Antibody substitutions at the surface of a BrnT family toxin

A phenylalanine at the end of a short helix marked the site on the target, a bacterial BrnT family toxin. In the starting antibody Fv, the first two heavy-chain loops gathered around its ring. The third heavy loop reached toward the target's strands, and the light chain lay across a neighbouring loop and the C-terminal end.

Target sequence: MHLEYDPAKRAANLRKHGIDLEDARPVLFDPCAVVRENQDAEREQRFIAVGLDALGRVLTVIYTYRPPDVIRLISARPATSSEKQAYEA

Starting antibody: VH: EVQLVQSGAEVKKPGSSVKVSCKASGGSFTLYLVSWVRQAPGQGLEWMGGIIQPLDTTNYAQKFQGRVTITADESTSTAYMELSSLRSEDTAVYYCARMDFFMPNGVVSWGQGTLVTVSS VL: NFMLTQPHSVSESPGKTVTISCTRSSGGSGRLIVYWYQQRPGSAPTTVIYRNTNRPSGVPDRFSGSIDSSSNSASLTISGLKTEDEADYYCQSYDRSTKTYVFGGGTKLTVL

A model of the two together, with the target as the first chain:
Amino acid sequence: MHLEYDPAKRAANLRKHGIDLEDARPVLFDPCAVVRENQDAEREQRFIAVGLDALGRVLTVIYTYRPPDVIRLISARPATSSEKQAYEA
Amino acid sequence: EVQLVQSGAEVKKPGSSVKVSCKASGGSFTLYLVSWVRQAPGQGLEWMGGIIQPLDTTNYAQKFQGRVTITADESTSTAYMELSSLRSEDTAVYYCARMDFFMPNGVVSWGQGTLVTVSS
Amino acid sequence: NFMLTQPHSVSESPGKTVTISCTRSSGGSGRLIVYWYQQRPGSAPTTVIYRNTNRPSGVPDRFSGSIDSSSNSASLTISGLKTEDEADYYCQSYDRSTKTYVFGGGTKLTVL
């Protein structure tokens, strides 16, 4: 399993959301994460995970899965109130 | 798609150690989250610990802390569980299990099991 | 720190429906997420339900899972019972406070 990200997107995400994509990786291994497929059919298949990072923040992480073994992190931001509520439900 | 193949059965003496391997095969394999679960004869499933390879993180059940070591080798797509200071009550079938929590259709895949018999 | 409680055994006739419960003790926190495993004698477990309600490819649609948040419990329901369904069934969840996985004690299903 290769967890990767575009260095330019990493920098942009930190500026925009205050979150380093490197620190968002634990969300993908949260057994309690809410995971769904992004419904936007015009892009490569994307997934959305809402889960905990190592600091106990609830983040929303957008990523792609390229079979057989590549996961690319696209963005990470703090979860909204409704996303947090769904995660804790 | 992913098959987990474990090392063969072992017979061990009390006080020794055992190291069980779990190798992924089939078209795609990555070590990301592997758990080790054991089952004593006639008993239920008992979680021992697991490794999250991309995060360099291991977690162990308190019962096994200090006796179990879980590692992984990315180059061979193989996870290992080593249990030391073996006792007769460690006689069990040991399973590895792979978890795909990051996929909405992810499932748990199980190895075939490895019988470890501890007897004098 | 919590436990998952299952009935020790259940039995039912072929063609009928059985439900196996899995109750999390009050020490559990967060959303209850349960996996169900089938284990036939002499075999490794296989997954029959993941994330409360979902069936893996190849698992018959007569297997279904449900959750009841008010009773802090999950259920595995098997309709149209077949003799091949005779097995041990385990539920599993995650304990976020200890970062450990928890298995139920298992339920022996007998199809008479």
């Amino acid at each position: 399993m290769h967890l990767e990200y575009d260095p330019a997107k990493r920098a942009a995400n930190l500026r925009k959301h205050g979150i380093d994509l490197e620190d968002a990786r634990p969300v993908l291994f949260d057994p309690c994460a809410v995971v769904r497929e992004n419904q936007d059919a015009e892009r490569e298949q994307r997934f959305i995970a809402v889960g905990l990072d190592a600091l106990g923040r609830v983040l929303t992480v957008i990523y792609t899965y390229r079979p057989p073994d590549v996961i690319r992190l696209i963005s990470a931001r703090p979860a909204t109130s409704s996303e947090k509520q769904a995660y804790e439900a | 798609e992913v098959q987990l193949v474990q090392s063969g059965a072992e017979v061990k003496k009390p006080g020794s150690s055992v190291k069980v391997s779990c190798k992924a095969s089939g078209g795609s394999f990555t070590l990301y989250l592997v758990s080790w679960v054991r089952q004593a004869p006639g008993q239920g499933l008992e979680w021992m610990g697991g490794i999250i390879q991309p995060l360099d993180t291991t977690n162990y059940a308190q019962k096994f802390q200090g006796r179990v070591t879980i590692t992984a080798d990315e180059s061979t797509s193989t996870a290992y569980m080593e249990l030391s200071s073996l006792r007769s009550e460690d006689t069990a079938v040991y399973y590895c299990a792979r978890m795909d929590f990051f996929m909405p259709n992810g499932v748990v895949s199980w190895g075939q099991g490895t019988l470890v018999t501890v007897s004098s | 720190n919590f436990m998952l409680t299952q009935p020790h055994s259940v039995s039912e006739s072929p063609g009928k429906t059985v439900t196996i419960s899995c109750t999390r003790s009050s020490g559990g926190s967060g959303r209850l997420i349960v996996y169900w495993y089938q284990q036939r004698p002499g075999s490794a477990p296989t997954t029959v339900i993941y994330r409360n309600t979902n069936r893996p490819s190849g698992v018959p649609d007569r297997f279904s899972g449900s959750i009841d948040s008010s009773s802090n419990s999950a259920s595995l329901t098997i309709s149209g019972l077949k003799t091949e369904d005779e097995a041990d069934y385990y539920c599993q969840s995650y304990d976020r406070s200890t970062k450990t996985y928890v298995f139920g004690g298992g339920t022996k299903l007998t199809v008479l």

All structures and outcomes here were computed predictions, untested by experiment. Numbering runs sequentially along each chain and follows no antibody scheme. Antibody residues are marked heavy or light, and all others belong to the target. Each trial was compared with the parent sequence, meaning the best design up to that point.

Trial 1, heavy Ser28→Leu, left computed binding about where it was. The serine, in CDR-H1, had only grazed target Pro68, whereas leucine rested against it, and heavy Pro104 picked up a contact with Arg36. The added nonpolar contact may have been too peripheral to matter, and the serine stayed.

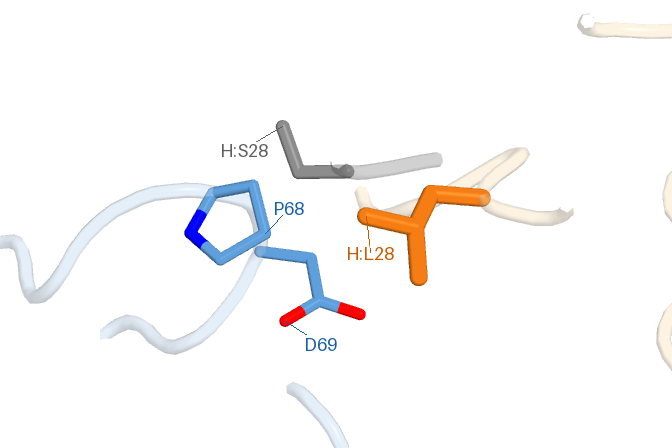
Heavy Ser28→Leu near target Pro68 and Asp69, with the parent laid onto the new pose, the old side chain gray, the new one orange and target residues blue. Dashes in these pictures mark polar contacts in a single prediction; the description keeps to bonds found in a majority of the models.

In trial 2, heavy Leu31→Pro made no appreciable difference to predicted binding. This CDR-H1 leucine had brushed target Met1, while proline settled against Met1, Phe29 and Ile71. Heavy Phe102 also gained packing against Tyr63 and Tyr65. A compact nonpolar ring seemed acceptable here, but the extra contacts brought no clear benefit, and the parent sequence was retained.

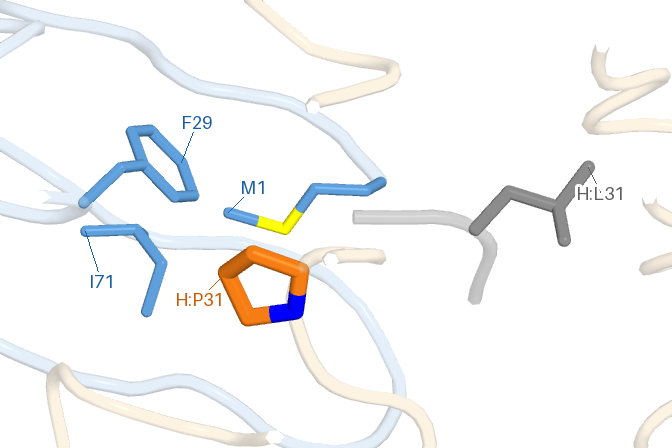
Heavy Leu31→Pro with target Met1, Phe29 and Ile71, the parent laid onto the new pose.

Heavy Met103→Thr, in trial 3, was predicted to strengthen binding. Both side chains lay against target Tyr65, so the visible differences were elsewhere. The adjacent CDR-H3 residue, heavy Phe102, traded packing against Leu28 for Tyr63 and Tyr65, and heavy Glu74 in the framework gained a hydrogen bond to His2. Threonine is shorter and less flexible than methionine and may have helped the loop settle against the strands. It became part of the parent sequence.

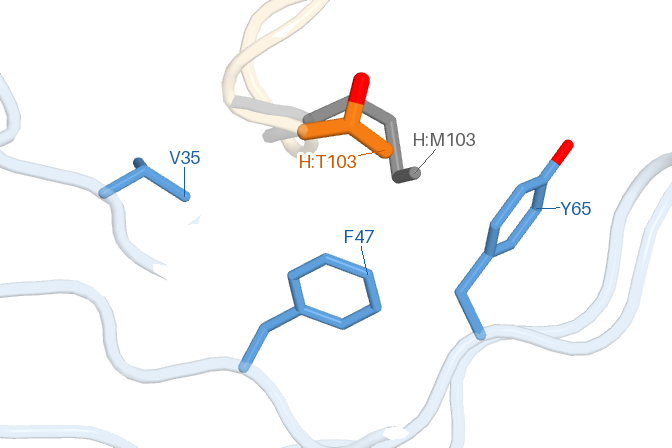
Heavy Met103→Thr beside target Val35, Phe47 and Tyr65.

With heavy Leu31→Asn in trial 4, computed binding went down. In the new parent sequence, leucine sat against target Asp69 and Ile71. Asparagine hydrogen-bonded to the backbone of His2 and Asp69 and touched His2, Phe29 and Ile71, while light Arg96 lost its packing against Tyr87. An amide must shed water to enter an interface, and the new bonds may not have repaid that cost. Together with the tolerated proline, this suggested a preference for nonpolar side chains. Leucine was kept.

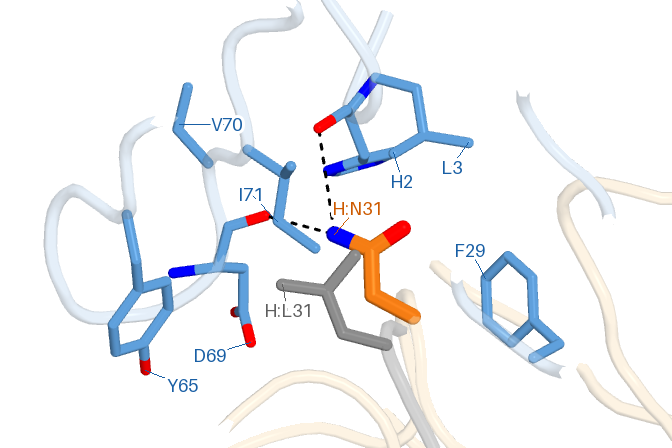
Heavy Leu31→Asn among target residues including His2, Phe29, Asp69 and Ile71.

Trial 5 introduced heavy Pro54→Ala, and the variant was predicted to bind more tightly. The CDR-H2 proline had contacted target Phe29 and made a backbone hydrogen bond to Arg25. Alanine gave up that bond but lay against both Leu3 and Phe29. Removing the proline ring may have let the loop fit this nonpolar patch more comfortably. Changes elsewhere were mixed: heavy Phe102 regained Leu28, but heavy Thr103 left Tyr65 and heavy Glu74 approached the similarly charged Asp69. Alanine was carried forward alongside heavy Thr103.

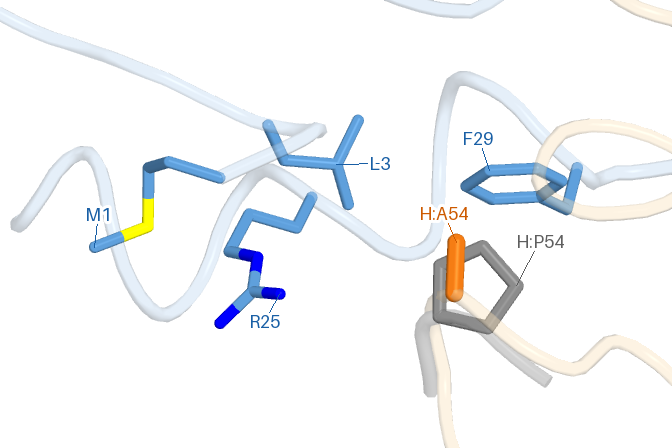
Heavy Pro54→Ala with target Met1, Leu3, Arg25 and Phe29.

Heavy Phe101→His, in trial 6, left predicted binding essentially unchanged. This CDR-H3 phenylalanine had covered target Phe29, Asp30 and Pro31. Histidine held on to Phe29 and Pro31, although heavy Phe102 lost its packing against Tyr63. A smaller, more polar flat ring apparently did much the same job, and the parent sequence kept its phenylalanine.

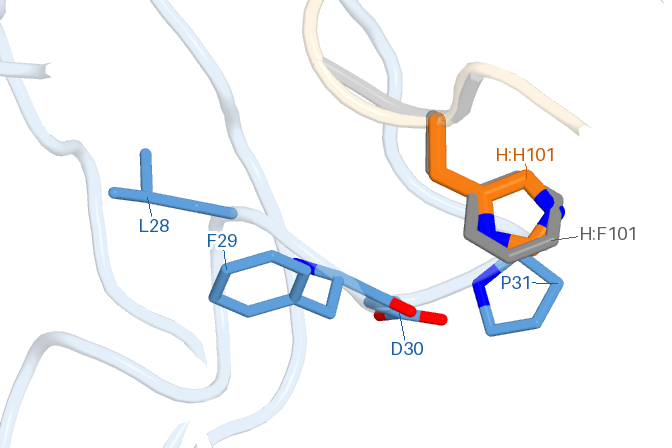
Heavy Phe101→His next to target Leu28, Phe29, Asp30 and Pro31.

In trial 7, light Arg31→Tyr was predicted to weaken binding. From CDR-L1, arginine had hydrogen-bonded to the backbone of target Cys32 and Tyr87 while leaning on Ala89. Tyrosine preserved only the Ala89 contact. Arginine's long, flexible side chain ends in several hydrogen-bond donors suited to backbone carbonyls, and a rigid ring with a single hydroxyl probably could not bridge the same groups. The arginine remained.

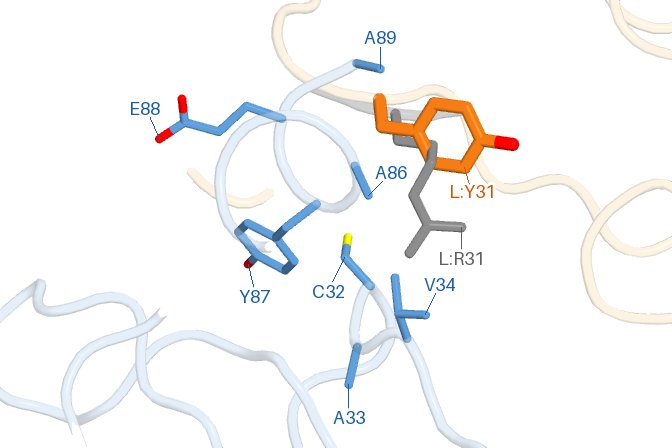
Light Arg31→Tyr near target residues including Cys32, Tyr87 and Ala89.

Trial 8, heavy Phe101→Trp, sent computed binding sharply down. Tryptophan retained the packing against target Phe29, Asp30 and Pro31 and added hydrogen bonds to the backbone of Leu28, Phe29 and Asp30. Heavy Leu31 lost Tyr65, but the contacts did not explain so large a drop. Since histidine had been tolerated, one possibility was that the larger double ring fitted only with strain. The substitution was dropped.

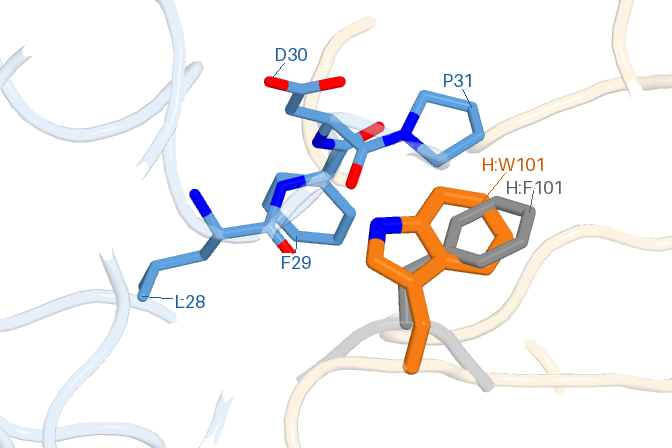
Heavy Phe101→Trp beside the target stretch from Leu28 to Pro31.

Heavy Phe102→Gly, in trial 9, was predicted to destabilize the complex severely. The phenylalanine had nestled among target Leu28, Tyr63, Tyr65 and Ile71, with a backbone hydrogen bond to Tyr63. Glycine lost that bond and made only glancing contact with the patch. Removing the ring probably left nonpolar surface uncovered, and glycine's flexibility may also have loosened CDR-H3. The parent sequence stood.

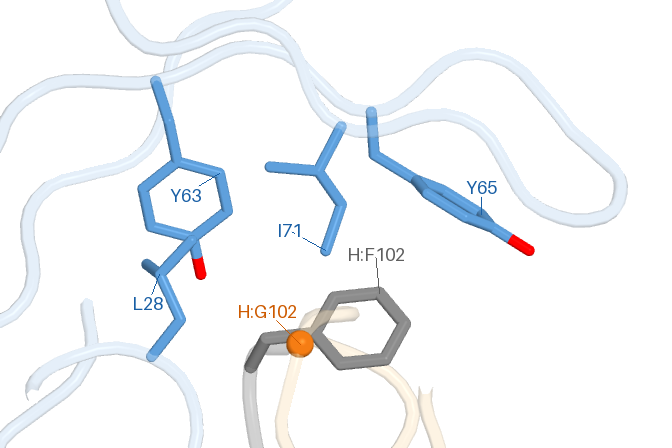
Heavy Phe102→Gly with target Leu28, Tyr63, Tyr65 and Ile71.

After heavy Tyr32→Leu in trial 10, computed binding fell steeply. The CDR-H1 tyrosine had hydrogen-bonded to target Tyr65, whereas leucine, which has no hydroxyl, merely skimmed Phe29. The losses spread: heavy Thr30 left His2, heavy Leu31 left Tyr65, and heavy Glu74 lost its hydrogen bond to His2. Tyrosine may therefore have both supplied a polar link and helped position its loop, and it was retained.

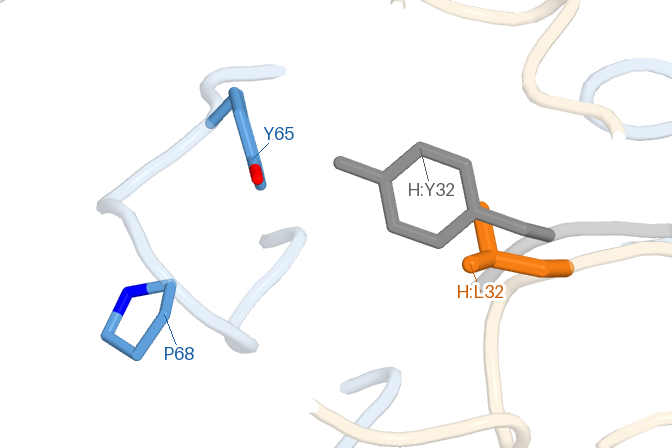
Heavy Tyr32→Leu near target Tyr65 and Pro68.

Trial 11 made heavy Ile52→His, and this antibody was predicted to bind more weakly. Both residues met target Phe29 from CDR-H2. Elsewhere, heavy Leu31 gained Phe29, but heavy Phe102 lost its packing against Tyr63 and light Arg31 lost its hydrogen bond to the Tyr87 backbone. A polar imidazole was plausibly a poorer fit at this spot than a branched hydrocarbon, though the local contacts did not distinguish them. Isoleucine stayed.

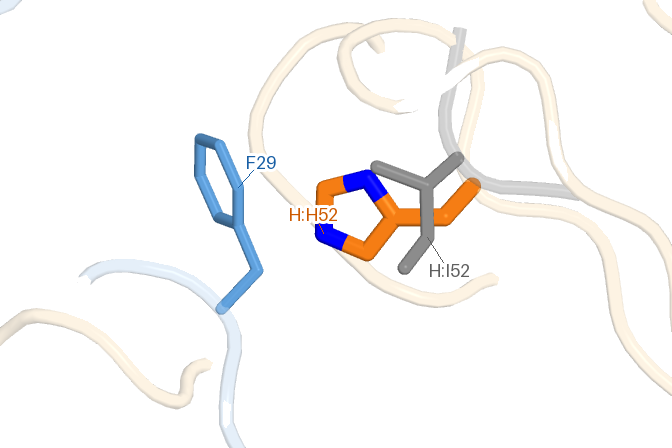
Heavy Ile52→His beside target Phe29.

In trial 12, heavy Leu55→Tyr was predicted to stabilize the complex. The CDR-H2 leucine had touched target Arg25 and Phe29, while tyrosine lay against Pro26 and Phe29. Aromatic rings often pair well with proline and with other aromatics, which may explain the gain. The wider interface shifted too: heavy Ser28 reached Pro68, heavy Leu31 reached Phe29 and heavy Thr103 returned to Tyr65, while heavy Phe102 left Leu28 and some light-chain packing was lost. Tyrosine joined heavy Ala54 and heavy Thr103 in the parent sequence.

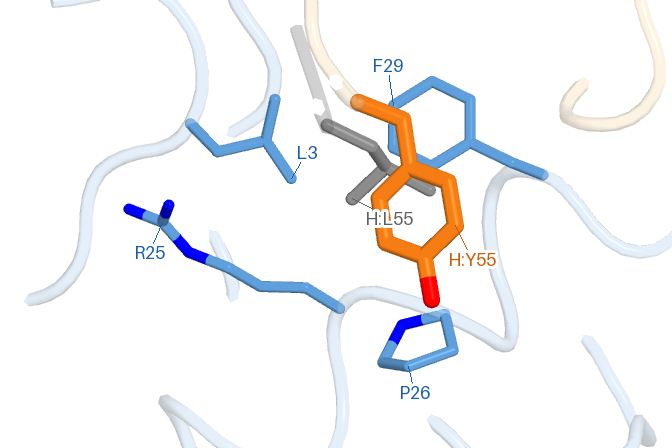
Heavy Leu55→Tyr with target Leu3, Arg25, Pro26 and Phe29.

Heavy Phe102→Leu lowered computed binding in trial 13. Leucine kept the backbone hydrogen bond to target Tyr63 and the contact with Ile71, and it reached Leu28. It did not reproduce the phenylalanine's packing against Tyr63 and Tyr65. Nonpolar bulk thus seemed to replace only part of what the aromatic ring provided, and the substitution was not kept.

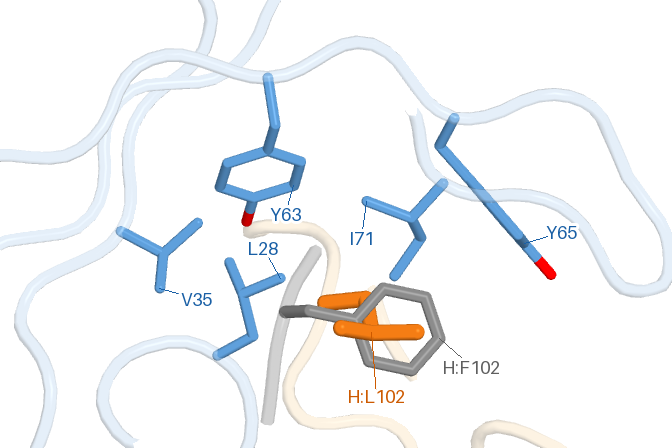
Heavy Phe102→Leu among target Leu28, Val35, Tyr63, Tyr65 and Ile71.

Trial 14, heavy Phe102→Met, was predicted to weaken binding greatly. Methionine also preserved the backbone hydrogen bond, and it touched target Phe29 and Ile71, but the packing against Tyr63 and Tyr65 was again missing. Its flexible chain may have been costlier to hold in place than leucine's, although the contacts alone did not account for the gap between them. Glycine, leucine and methionine together pointed to a need for the ring, so phenylalanine remained.

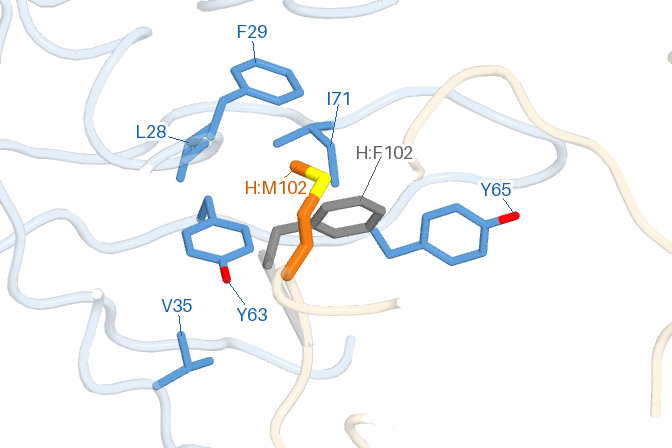
Heavy Phe102→Met with target residues including Phe29, Tyr63, Tyr65 and Ile71.

With light Gly30→Lys in trial 15, computed binding held roughly steady. The CDR-L1 glycine had made no consistent contact with the target, and lysine only just reached Glu88. Despite their opposite charges, no salt bridge appeared, and water probably screened much of the attraction at this edge of the site. The parent sequence was unchanged.

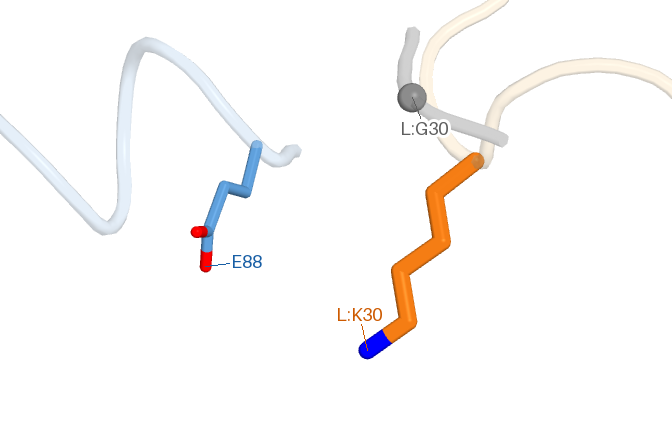
Light Gly30→Lys near target Glu88.

Heavy Ser28→His, in trial 16, had little effect on predicted binding. Histidine rested on target Pro68, as serine did in this parent sequence, and serine was kept. Heavy Leu31 lost Val70, heavy Phe101 lost Asp30, and heavy Tyr32 lost its hydrogen bond to Tyr65. That this bond could go at no evident cost suggested that the large drop with heavy Tyr32→Leu had involved more than the missing hydroxyl.

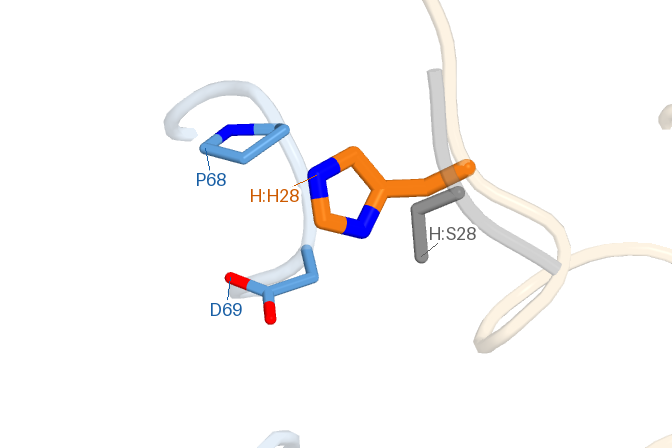
Heavy Ser28→His beside target Pro68 and Asp69.

The best design overall carried heavy Pro54→Ala + Leu55→Tyr + Met103→Thr. It was predicted to bind far more tightly than the starting antibody, and its interface was modelled with confidence.

Final antibody: VH: EVQLVQSGAEVKKPGSSVKVSCKASGGSFTLYLVSWVRQAPGQGLEWMGGIIQAYDTTNYAQKFQGRVTITADESTSTAYMELSSLRSEDTAVYYCARMDFFTPNGVVSWGQGTLVTVSS VL: NFMLTQPHSVSESPGKTVTISCTRSSGGSGRLIVYWYQQRPGSAPTTVIYRNTNRPSGVPDRFSGSIDSSSNSASLTISGLKTEDEADYYCQSYDRSTKTYVFGGGTKLTVL

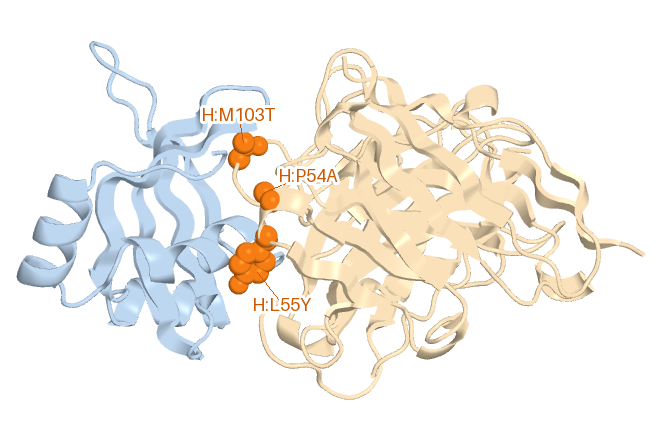
The whole final complex, with the target pale blue, the antibody pale orange and the side chains that differ from the start shown as orange spheres.

Against this target, the predictions favored a largely nonpolar collar around Phe29, with isoleucine over histidine at heavy 52, alanine over proline at heavy 54 and tyrosine over leucine at heavy 55. A nonpolar residue at heavy 31 and a single flat ring, phenylalanine or histidine, at heavy 101 completed it. On the strand surface formed by Tyr63, Tyr65 and Ile71, they favored phenylalanine at heavy 102, supported by compact threonine at heavy 103 and tyrosine at heavy 32. In the light chain, they favored arginine at position 31, where it could donate hydrogen bonds to the target backbone. Light Ile33, light Tyr94 and light Arg96 covered the loop from Asp30 to Cys32, the last making a salt bridge to Asp30, but these positions were never varied.

The predictions argued most strongly against glycine or methionine at heavy 102, leucine at heavy 32 and tryptophan at heavy 101. They also disfavored leucine at heavy 102, the polar residues tried at heavy 31 and heavy 52, and tyrosine at light 31. Larger side chains at the rim, at heavy 28 and light 30, made little difference. Across the site, a side chain of suitable size and shape was a better guide to computed binding than added hydrogen bonds.